The target is an ABM domain-containing protein from Actinomycetes. Its site combines helices, strands and the loops between them, and the binder is a 124-residue nanobody (VHH).

Target sequence: MHMIMNRIDVPAEDAKAFEATFMESMRATLDGVPGLRRSSLLRPTEEGQPYVSTMEFDSRAGFVAWLRSDSFKAAHSDREAPGMNTSSAIEQYEEIGTITG

Starting nanobody: EVQLVESGGGLVQPGGSLRLSCAASGFTFSKYVMSWVRQAPGKGLEWVAVISRDGSSTDYVDSVKGRFTISRDNAKKSLYLQMNSLRAEDTAVYYCARPRYKGILIGGHFDLVRGQGTLVTVSS

A model of the two together, with the target as the first chain:
């Protein structure tokens, strides 16, 4: 399993608006993405921590395909500085073990 | 070029009602999640309500739940806030707000684009 972690700085006064905006964007752009198992938005529990969005792919190949996809382009179609959304800014992890509770 | 113009504020008695409107121009309104935020005298900004792009999902700050209703009309490029059972603590400048980006924000900083606001005064 290939895990993506996306960290976003959100001012406290914008938290509720951010959550709604981001959840709607996830619904609009991530439904049906091949190899995407699940995606989550995590709210920080301590002041000064960022929000974290997670994406669980079956493999790195699925993530790379998503970066080239219309879904990814739709998420960035109205950005004025597209270079800020490059794959080099995205944290990637390989799951090496799991325990279910 | 992006413009958000709030209207409908005024002076109202406690327990009264007002309906705020926001006219949007210079962007594709139906592609954005929209919010109302407010600033009471001498205080910081407070988020009030949010509505999804198609209007199917809404949320509110606890202090206004059951009293305020956010709605939108994508054909008219308009956002609304129905305010019922108004209280003195609802006195504030109310702003229509849009996020800077319509898609999934990748890293960086979230912020809101706002209009000039409309004043709501709740006083007996």
């Amino acid at each position: 399993m290939h895990m993506i972690m996306n960290r976003i700085d959100v001012p406290a006064e914008d938290a509720k608006a951010f959550e709604a905006t981001f959840m709607e964007s996830m619904r609009a752009t991530l439904d049906g993405v091949p190899g995407l198992r699940r995606s989550s938005l995590l709210r920080p529990t301590e002041e000064g921590q960022p929000y974290v969005s997670t994406m669980e792919f079956d493999s790195r190949a699925g993530f790379v395909a998503w970066l080239r996809s219309d879904s990814f382009k739709a998420a960035h179609s109205d950005r004025e500085a597209p270079g800020m959304n490059t794959s080099s800014a995205i944290e990637q992890y390989e799951e090496i073990g799991t325990i279910t509770g | 070029e992006v413009q958000l113009v709030e209207s409908g504020g005024g002076l109202v008695q406690p327990g009264g009602s007002l309906r705020l409107s926001c006219a949007a121009s210079g962007f594709t309104f139906s592609k954005y999640v929209m919010s109302w935020v407010r600033q009471a005298p001498g205080k910081g900004l407070e988020w009030v309500a949010v509505i999804s792009r198609d209007g199917s999902s809404t949320d509110y700050v606890d202090s206004v739940k059951g009293r305020f209703t956010i709605s939108r009309d994508n054909a008219k490029k308009s956002l609304y806030l129905q305010m019922n059972s108004l209280r003195a603590e609802d006195t504030a400048v109310y702003y229509c707000a849009r996020p800077r980006y319509k898609g999934i924000l990748i890293g960086g900083h979230f912020d809101l684009v706002r209009g000039q606001g409309t004043l709501v005064t709740v006083s007996s």

Numbering runs sequentially along each chain, not by an antibody scheme. The structures are computed, so every effect on binding is a prediction rather than a measurement.

At the start, the nanobody's CDR3 supplies most contacts, while CDR1, CDR2 and the framework meet the target helix running through Lys16 to Glu24. Each candidate is made from, and compared with, the best design so far, the incumbent.

## Candidate 1: I106L

There is reason to expect that I106L makes binding neither stronger nor weaker. CDR3's Ile106 rests against target Ile90, whereas leucine only grazes it, along with Asn6 and Met84. That packing seems to matter little here, and the start remains the incumbent.

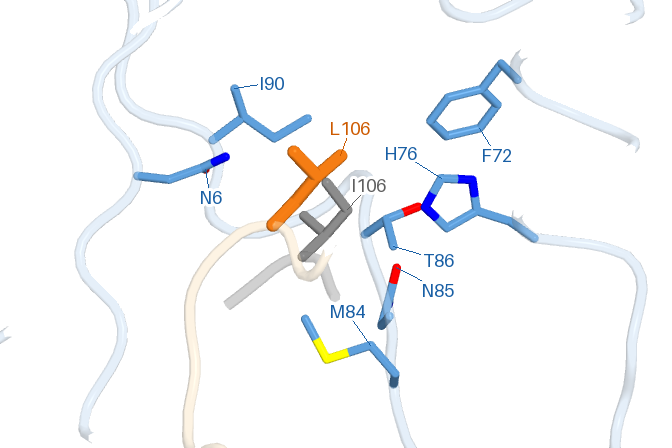
I106L near target Asn6, Met84 and Ile90, with the old side chain gray, the new one orange and target residues blue. Dashes in these pictures mark polar contacts in a single prediction; the text goes by what most predictions agree on, which may be fewer bonds.

## Candidate 2: S52R/I104Q

With S52R/I104Q, predicted binding weakens sharply. CDR2's Ser52 only brushes target Glu24, but CDR3's Ile104 nestles among target Phe22, Ser25, Met26, Thr29 and Leu30. Polar glutamine plausibly suits this largely greasy patch poorly, though the variant has no reliable pose and neither swap is isolated.

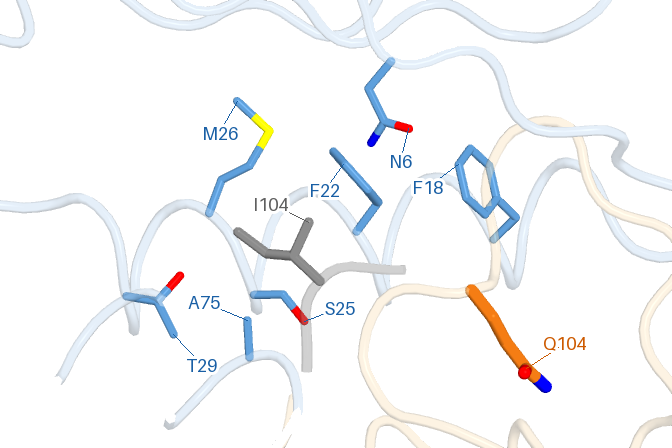
I104Q laid onto the incumbent's pose, near target Phe22, Met26 and Thr29.

## Candidate 3: P99S/Y101L

With P99S/Y101L, the nanobody's modelled hold on the target loosens. In the incumbent's CDR3, Pro99 lies against target Thr21 and Tyr101 skims it. Losing proline may make the loop floppier, but the variant cannot be placed confidently enough to tell.

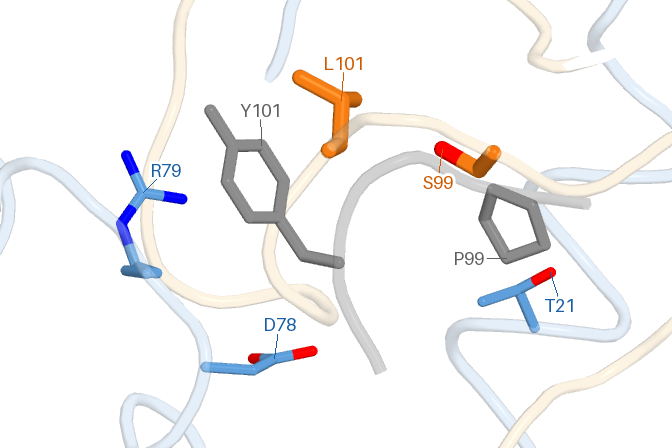
P99S/Y101L laid onto the incumbent's pose, near target Thr21, Asp78 and Arg79.

## Candidate 4: S52H/G103V

The predicted affinity conferred by S52H/G103V roughly equals the incumbent's. The binder's His52 hydrogen-bonds to target Glu24, and its Val103 reaches target Ser25, Thr29, Ala75 and His76. Possibly offsetting this, binder Asp54 approaches the similarly charged Glu24, and binder Ile104 leaves target Leu30. Neither swap is kept.

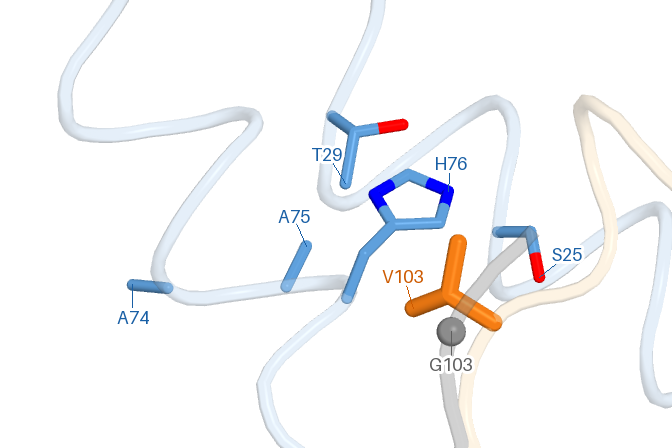
G103V beside target Ser25, Thr29, Ala75 and His76.

## Candidate 5: Y101L/L112D

Y101L/L112D can be expected to make binding weaker. The binder's Leu101 gains packing against target Thr21 and Phe22. However, CDR3's Leu112, which covered target Asp14 and Ala17, becomes a carboxylate next to Asp14. Trading packing for repulsion is the likelier cause.

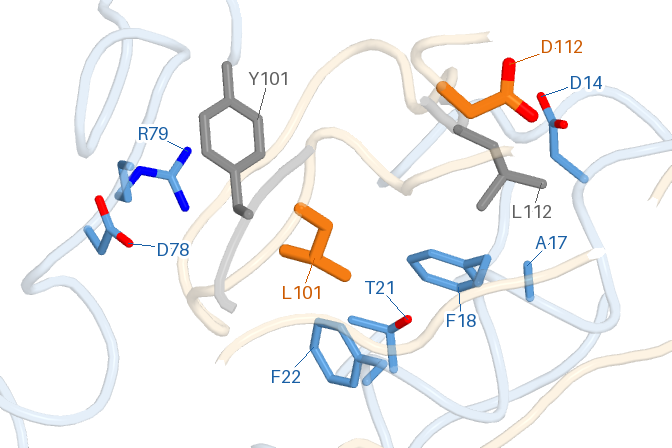
Y101L/L112D with target Asp14, Ala17, Thr21 and Phe22.

## Candidate 6: I106S/F110M

With I106S/F110M, computed binding falls steeply, leaving no dependable pose. The incumbent's Phe110, in CDR3, sits among target Val10, Asp14, Ala17, Phe18 and Thr21. Methionine gives up that ring while serine removes the hydrophobic side chain facing target Ile90, and either loss could contribute.

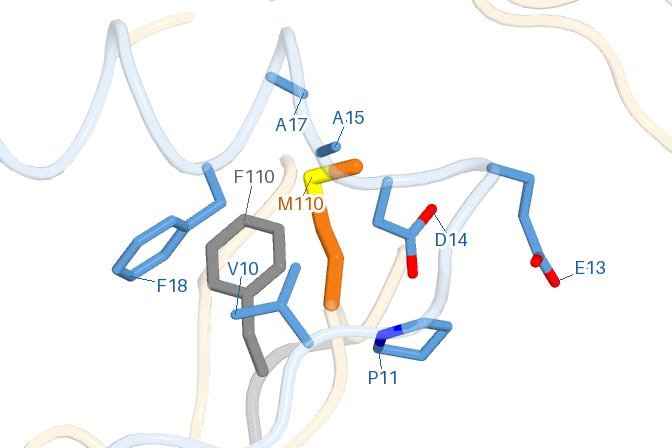
F110M laid onto the incumbent's pose, near target Val10, Asp14 and Phe18.

## Candidate 7: K102V/H109R

With K102V/H109R, the predicted hold tightens. In CDR3, His109's hydrogen bond to target Asp9 becomes a salt bridge from Arg109, with packing against target Pro11 preserved. Binder Val102 keeps a backbone hydrogen bond to target Ser25 but loses lysine's contact with Asp78. The charge pair is an appealing explanation, though the swaps are not separated. This candidate becomes the incumbent.

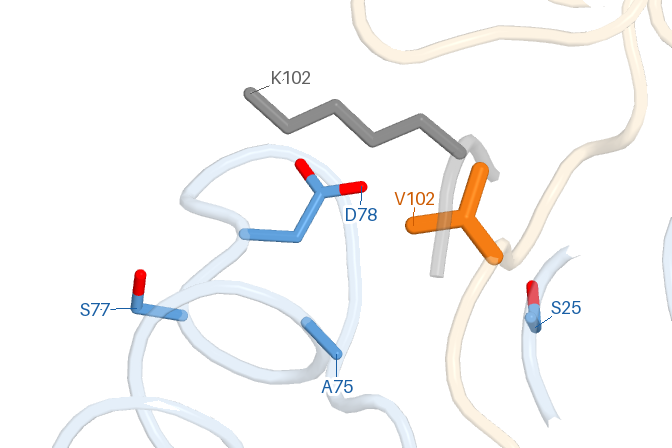
K102V near target Ser25 and Asp78.

## Candidate 8: R53A/L105I

The modelled affinity conferred by R53A/L105I trails the incumbent's. Alanine erases CDR2 Arg53's salt bridge to target Glu24 and its hydrogen bonds there and to Ser25. CDR3's Leu105, which in this incumbent lies against target Met55, Trp66, Phe72 and Ile90, moves to Ile8 and Phe22 as isoleucine. Both changes could be costly.

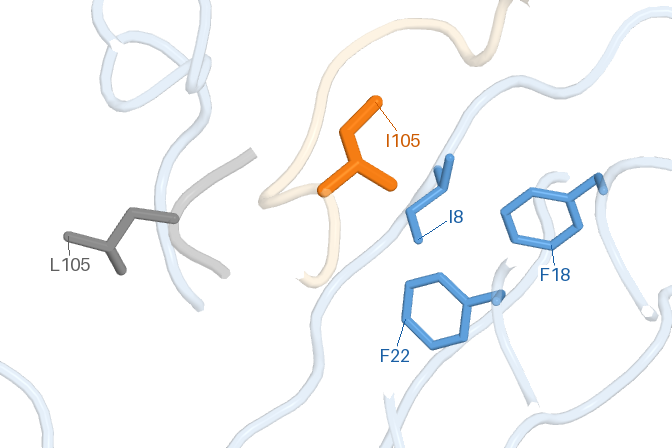
L105I near target Ile8, Phe18 and Phe22, with the old binder laid onto the new pose.

## Candidate 9: V102A/L105I

V102A/L105I is expected to leave binding about where it was. Binder Ala102 trades a backbone hydrogen bond to target Ser25 for contact with Ala75, and binder Ile105 loses leucine's hydrophobic contacts. New packing by the nanobody's Trp47 and Val50 along the target helix may compensate. The incumbent stays.

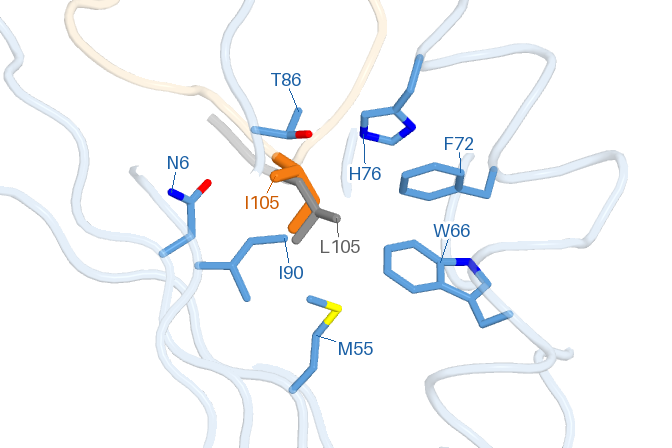
L105I with target Met55, Trp66, Phe72 and Ile90.

## Candidate 10: G107P

With G107P, predicted binding improves. Contacts do not explain it: this CDR3 glycine only skirts the target, and proline merely brushes target Gly83 and Met84. Proline restricts the backbone, so it may favor the loop's bound shape. The swap is carried forward.

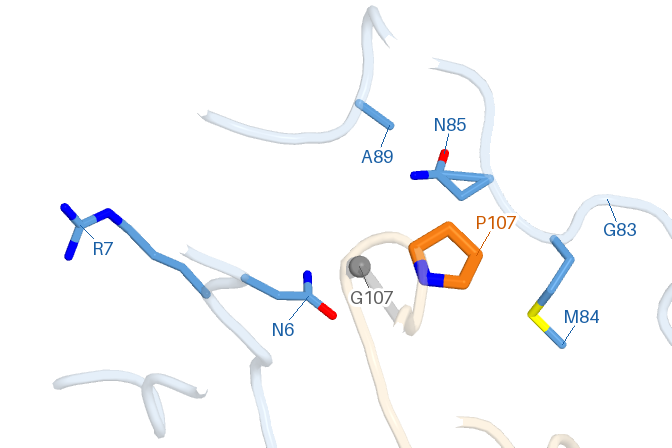
G107P near target Gly83, Met84 and Asn85.

## Candidate 11: I104S/G108R

With I104S/G108R, the computed hold loosens. Binder Ile104 had contacted target Phe22, Ser25, Met26, Leu30 and Trp66; serine offers just a hydrogen bond to His76, and the pose shifts. CDR3's Arg108 retains glycine's backbone pairing with target Asp9, so lost hydrophobic bulk is the stronger suspect.

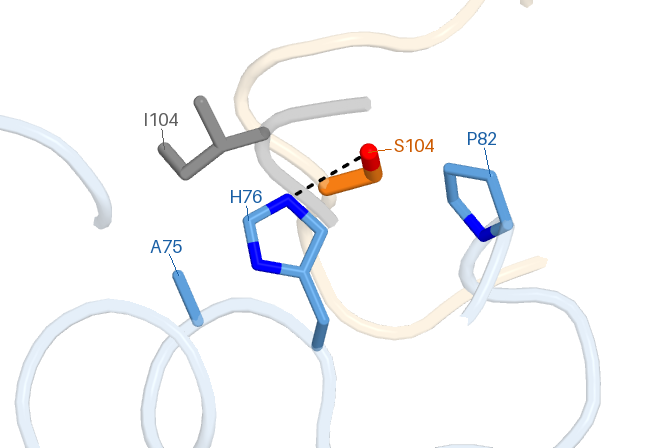
I104S near target Ala75 and His76, with the old binder laid onto the new pose.

## Candidate 12: L105F

The affinity predicted for L105F falls below the incumbent's. Phenylalanine keeps target Trp66, Phe72 and Ile90 and adds Met55 and Met84, but the backbone hydrogen bond to His76 disappears. So does the salt bridge between binder Asp59 and target Lys16. The larger ring may fit only at the expense of polar contacts.

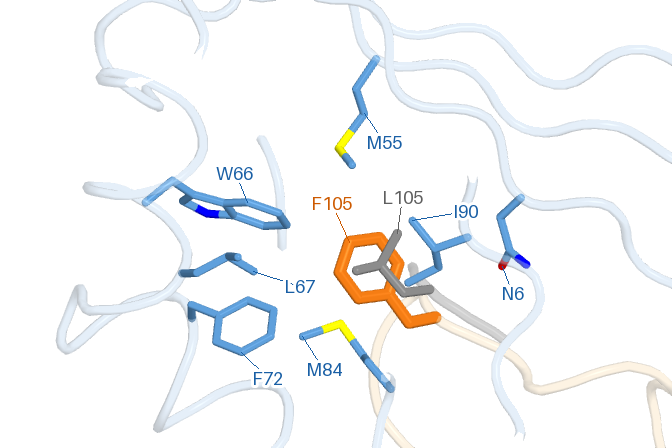
L105F among target Met55, Trp66, Phe72 and Met84.

## Candidate 13: R53S/I106L

There is reason to expect that R53S/I106L makes binding stronger. Binder Ser53 gives up the salt bridge but still hydrogen-bonds to target Glu24, and binder Asp54 no longer crowds that acid. Binder position 106, now facing target Ile8 and Phe22, keeps those contacts and its backbone bond to Asn6 while losing Phe18.

Reduced repulsion may help, but I106L was neutral in different surroundings, so serine cannot take sole credit. Both swaps join the incumbent.

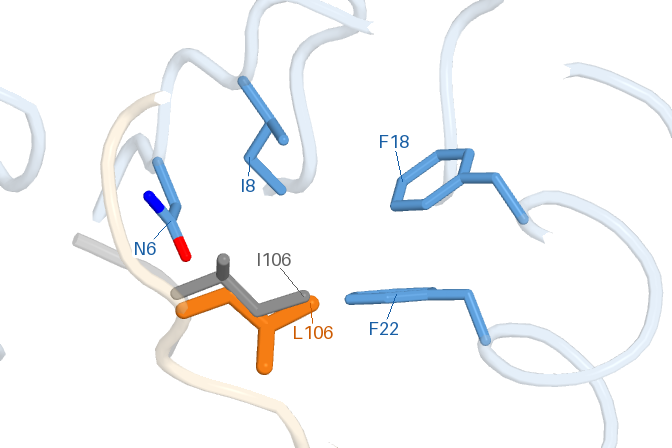
I106L beside target Asn6, Ile8, Phe18 and Phe22.

## Candidate 14: G103L/L112F

With G103L/L112F, modelled binding weakens greatly. CDR3's Leu103 presses against target Ala75, His76 and Met84 where glycine made little contact, while binder Leu106 loses target Asn6, Ile8 and Phe22. Binder Phe112 keeps target Ala17 but not Asp14. The added bulk appears to unseat part of the loop.

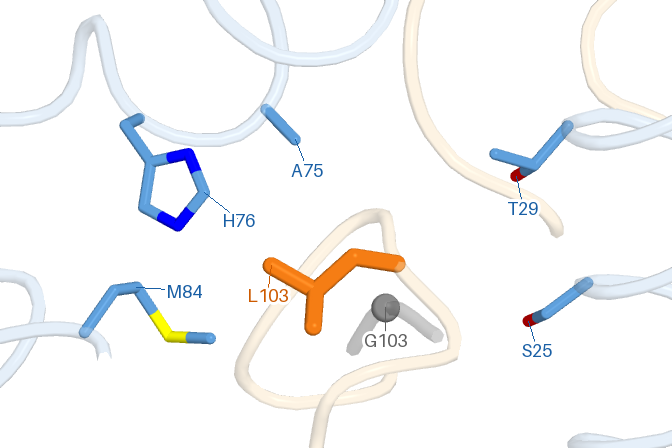
G103L near target Ala75, His76 and Met84.

## Candidate 15: D111L

With D111L, the predicted hold loosens drastically, and no trustworthy pose emerges. CDR3's Asp111 hardly meets target Asp14, so direct contacts do not account for this. The aspartate may instead support the loop's own shape.

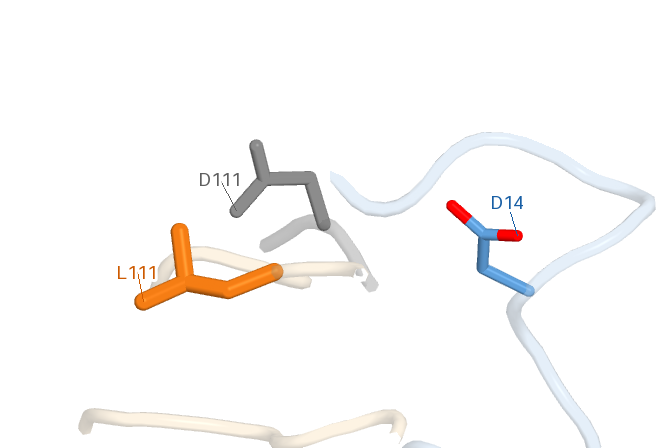
D111L laid onto the incumbent's pose, near target Asp14.

## Candidate 16: R100H/F110N

The computed affinity conferred by R100H/F110N trails far behind the incumbent's, with no convincing pose. CDR3's Arg100 only grazes target Asp78, whereas its Phe110 fills the space between target Val10, Asp14, Phe18 and Thr21. A small amide probably cannot replace that ring, although the arginine could matter indirectly.

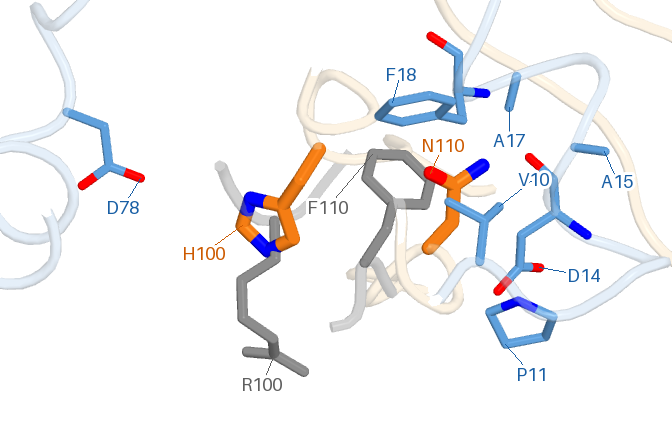
R100H/F110N laid onto the incumbent's pose, near target Val10, Phe18 and Asp78.

## Candidate 17: L106F/F110W

L106F/F110W is expected to make binding weaker. Both residues keep their backbone hydrogen bonds; binder Phe106 adds target Phe18, and binder Trp110 exchanges target Thr21 for Ala17. Meanwhile, binder Ile104 loses target Met26 and Met55, suggesting that larger rings disturb neighboring packing.

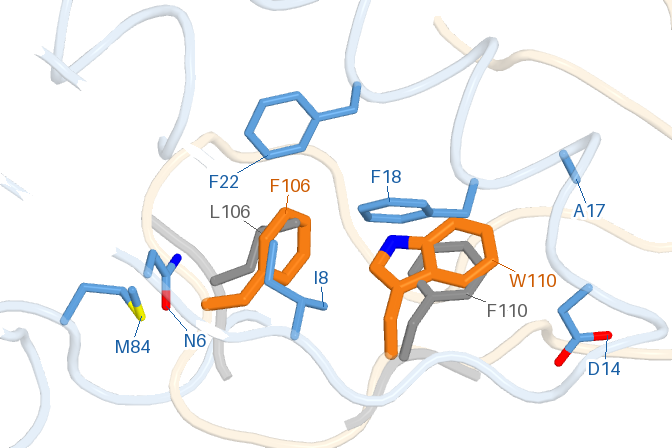
L106F/F110W with target Ile8, Ala17, Phe18 and Phe22.

## Candidate 18: S53A/L105I

With S53A/L105I, predicted binding drops sharply, and the pose is uncertain. Alanine removes the hydroxyl facing target Glu24, and isoleucine reshapes the side chain against target Trp66 and Phe72. L105I was tolerated alongside V102A, which casts suspicion on Ala53 without isolating it.

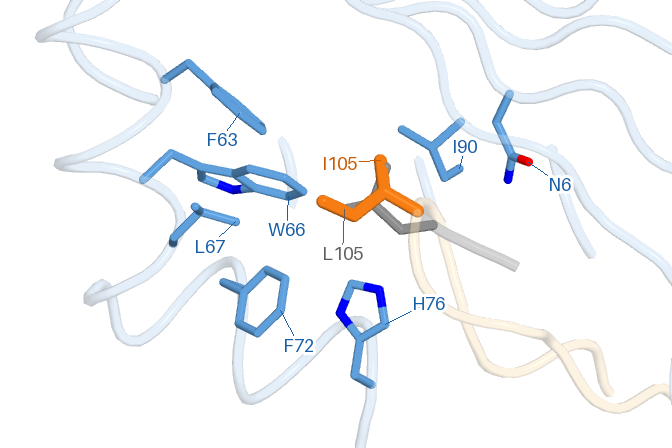
L105I near target Trp66, Phe72 and His76.

## Candidate 19: S52D

With S52D, the modelled hold becomes much looser. Binder Ser52 made only glancing contact with target Glu24, and aspartate puts a negative charge beside it. Repulsion is the natural reading, and the incumbent stands.

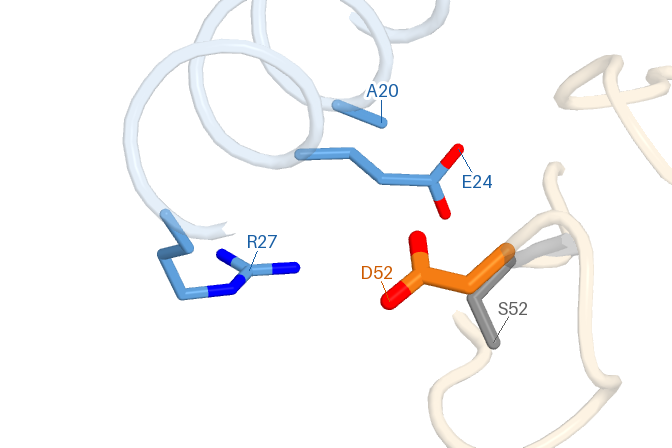
S52D near target Ala20, Glu24 and Arg27.

## What the predictions favor

The best design is candidate 13, carrying R53S/K102V/I106L/G107P/H109R, and it is predicted to bind far better than the start.

Final nanobody: EVQLVESGGGLVQPGGSLRLSCAASGFTFSKYVMSWVRQAPGKGLEWVAVISSDGSSTDYVDSVKGRFTISRDNAKKSLYLQMNSLRAEDTAVYYCARPRYVGILLPGRFDLVRGQGTLVTVSS

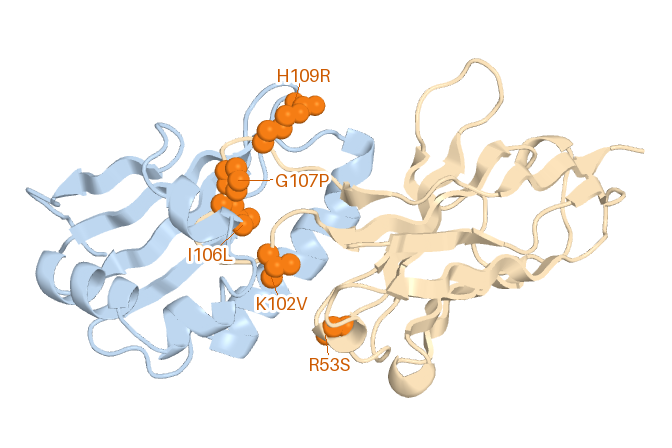
The whole final complex, with the target pale blue, the binder pale orange and side chains that differ from the start as orange spheres.

The predictions favor a hydrophobic CDR3 whose side chains are sized to fit. Its Ile104 sits against target Met26, Leu30, Met55 and Trp66, its Leu105 against target Trp66 and Phe72, and its Leu106 against target Ile8 and Phe22. Further along, binder Phe110 covers target Val10 and Phe18, and binder Leu112 covers target Asp14 and Ala17.

Around that core, they favor backbone pairing from binder positions 108 and 110 to target Asp9, with Arg109 supplying the opposite charge, and a small hydrogen-bonding residue at binder position 53 facing target Glu24. The nanobody's Pro107 and Asp111 are preferred despite minimal contact, perhaps for loop shape.

They disfavor new acids near target Glu24 or Asp14, polar replacements at binder positions 104 and 110, and larger aromatics at 105, 106 or 110. Of those warnings, only S52D and L105F rest on single swaps; the others are inferred from pairs.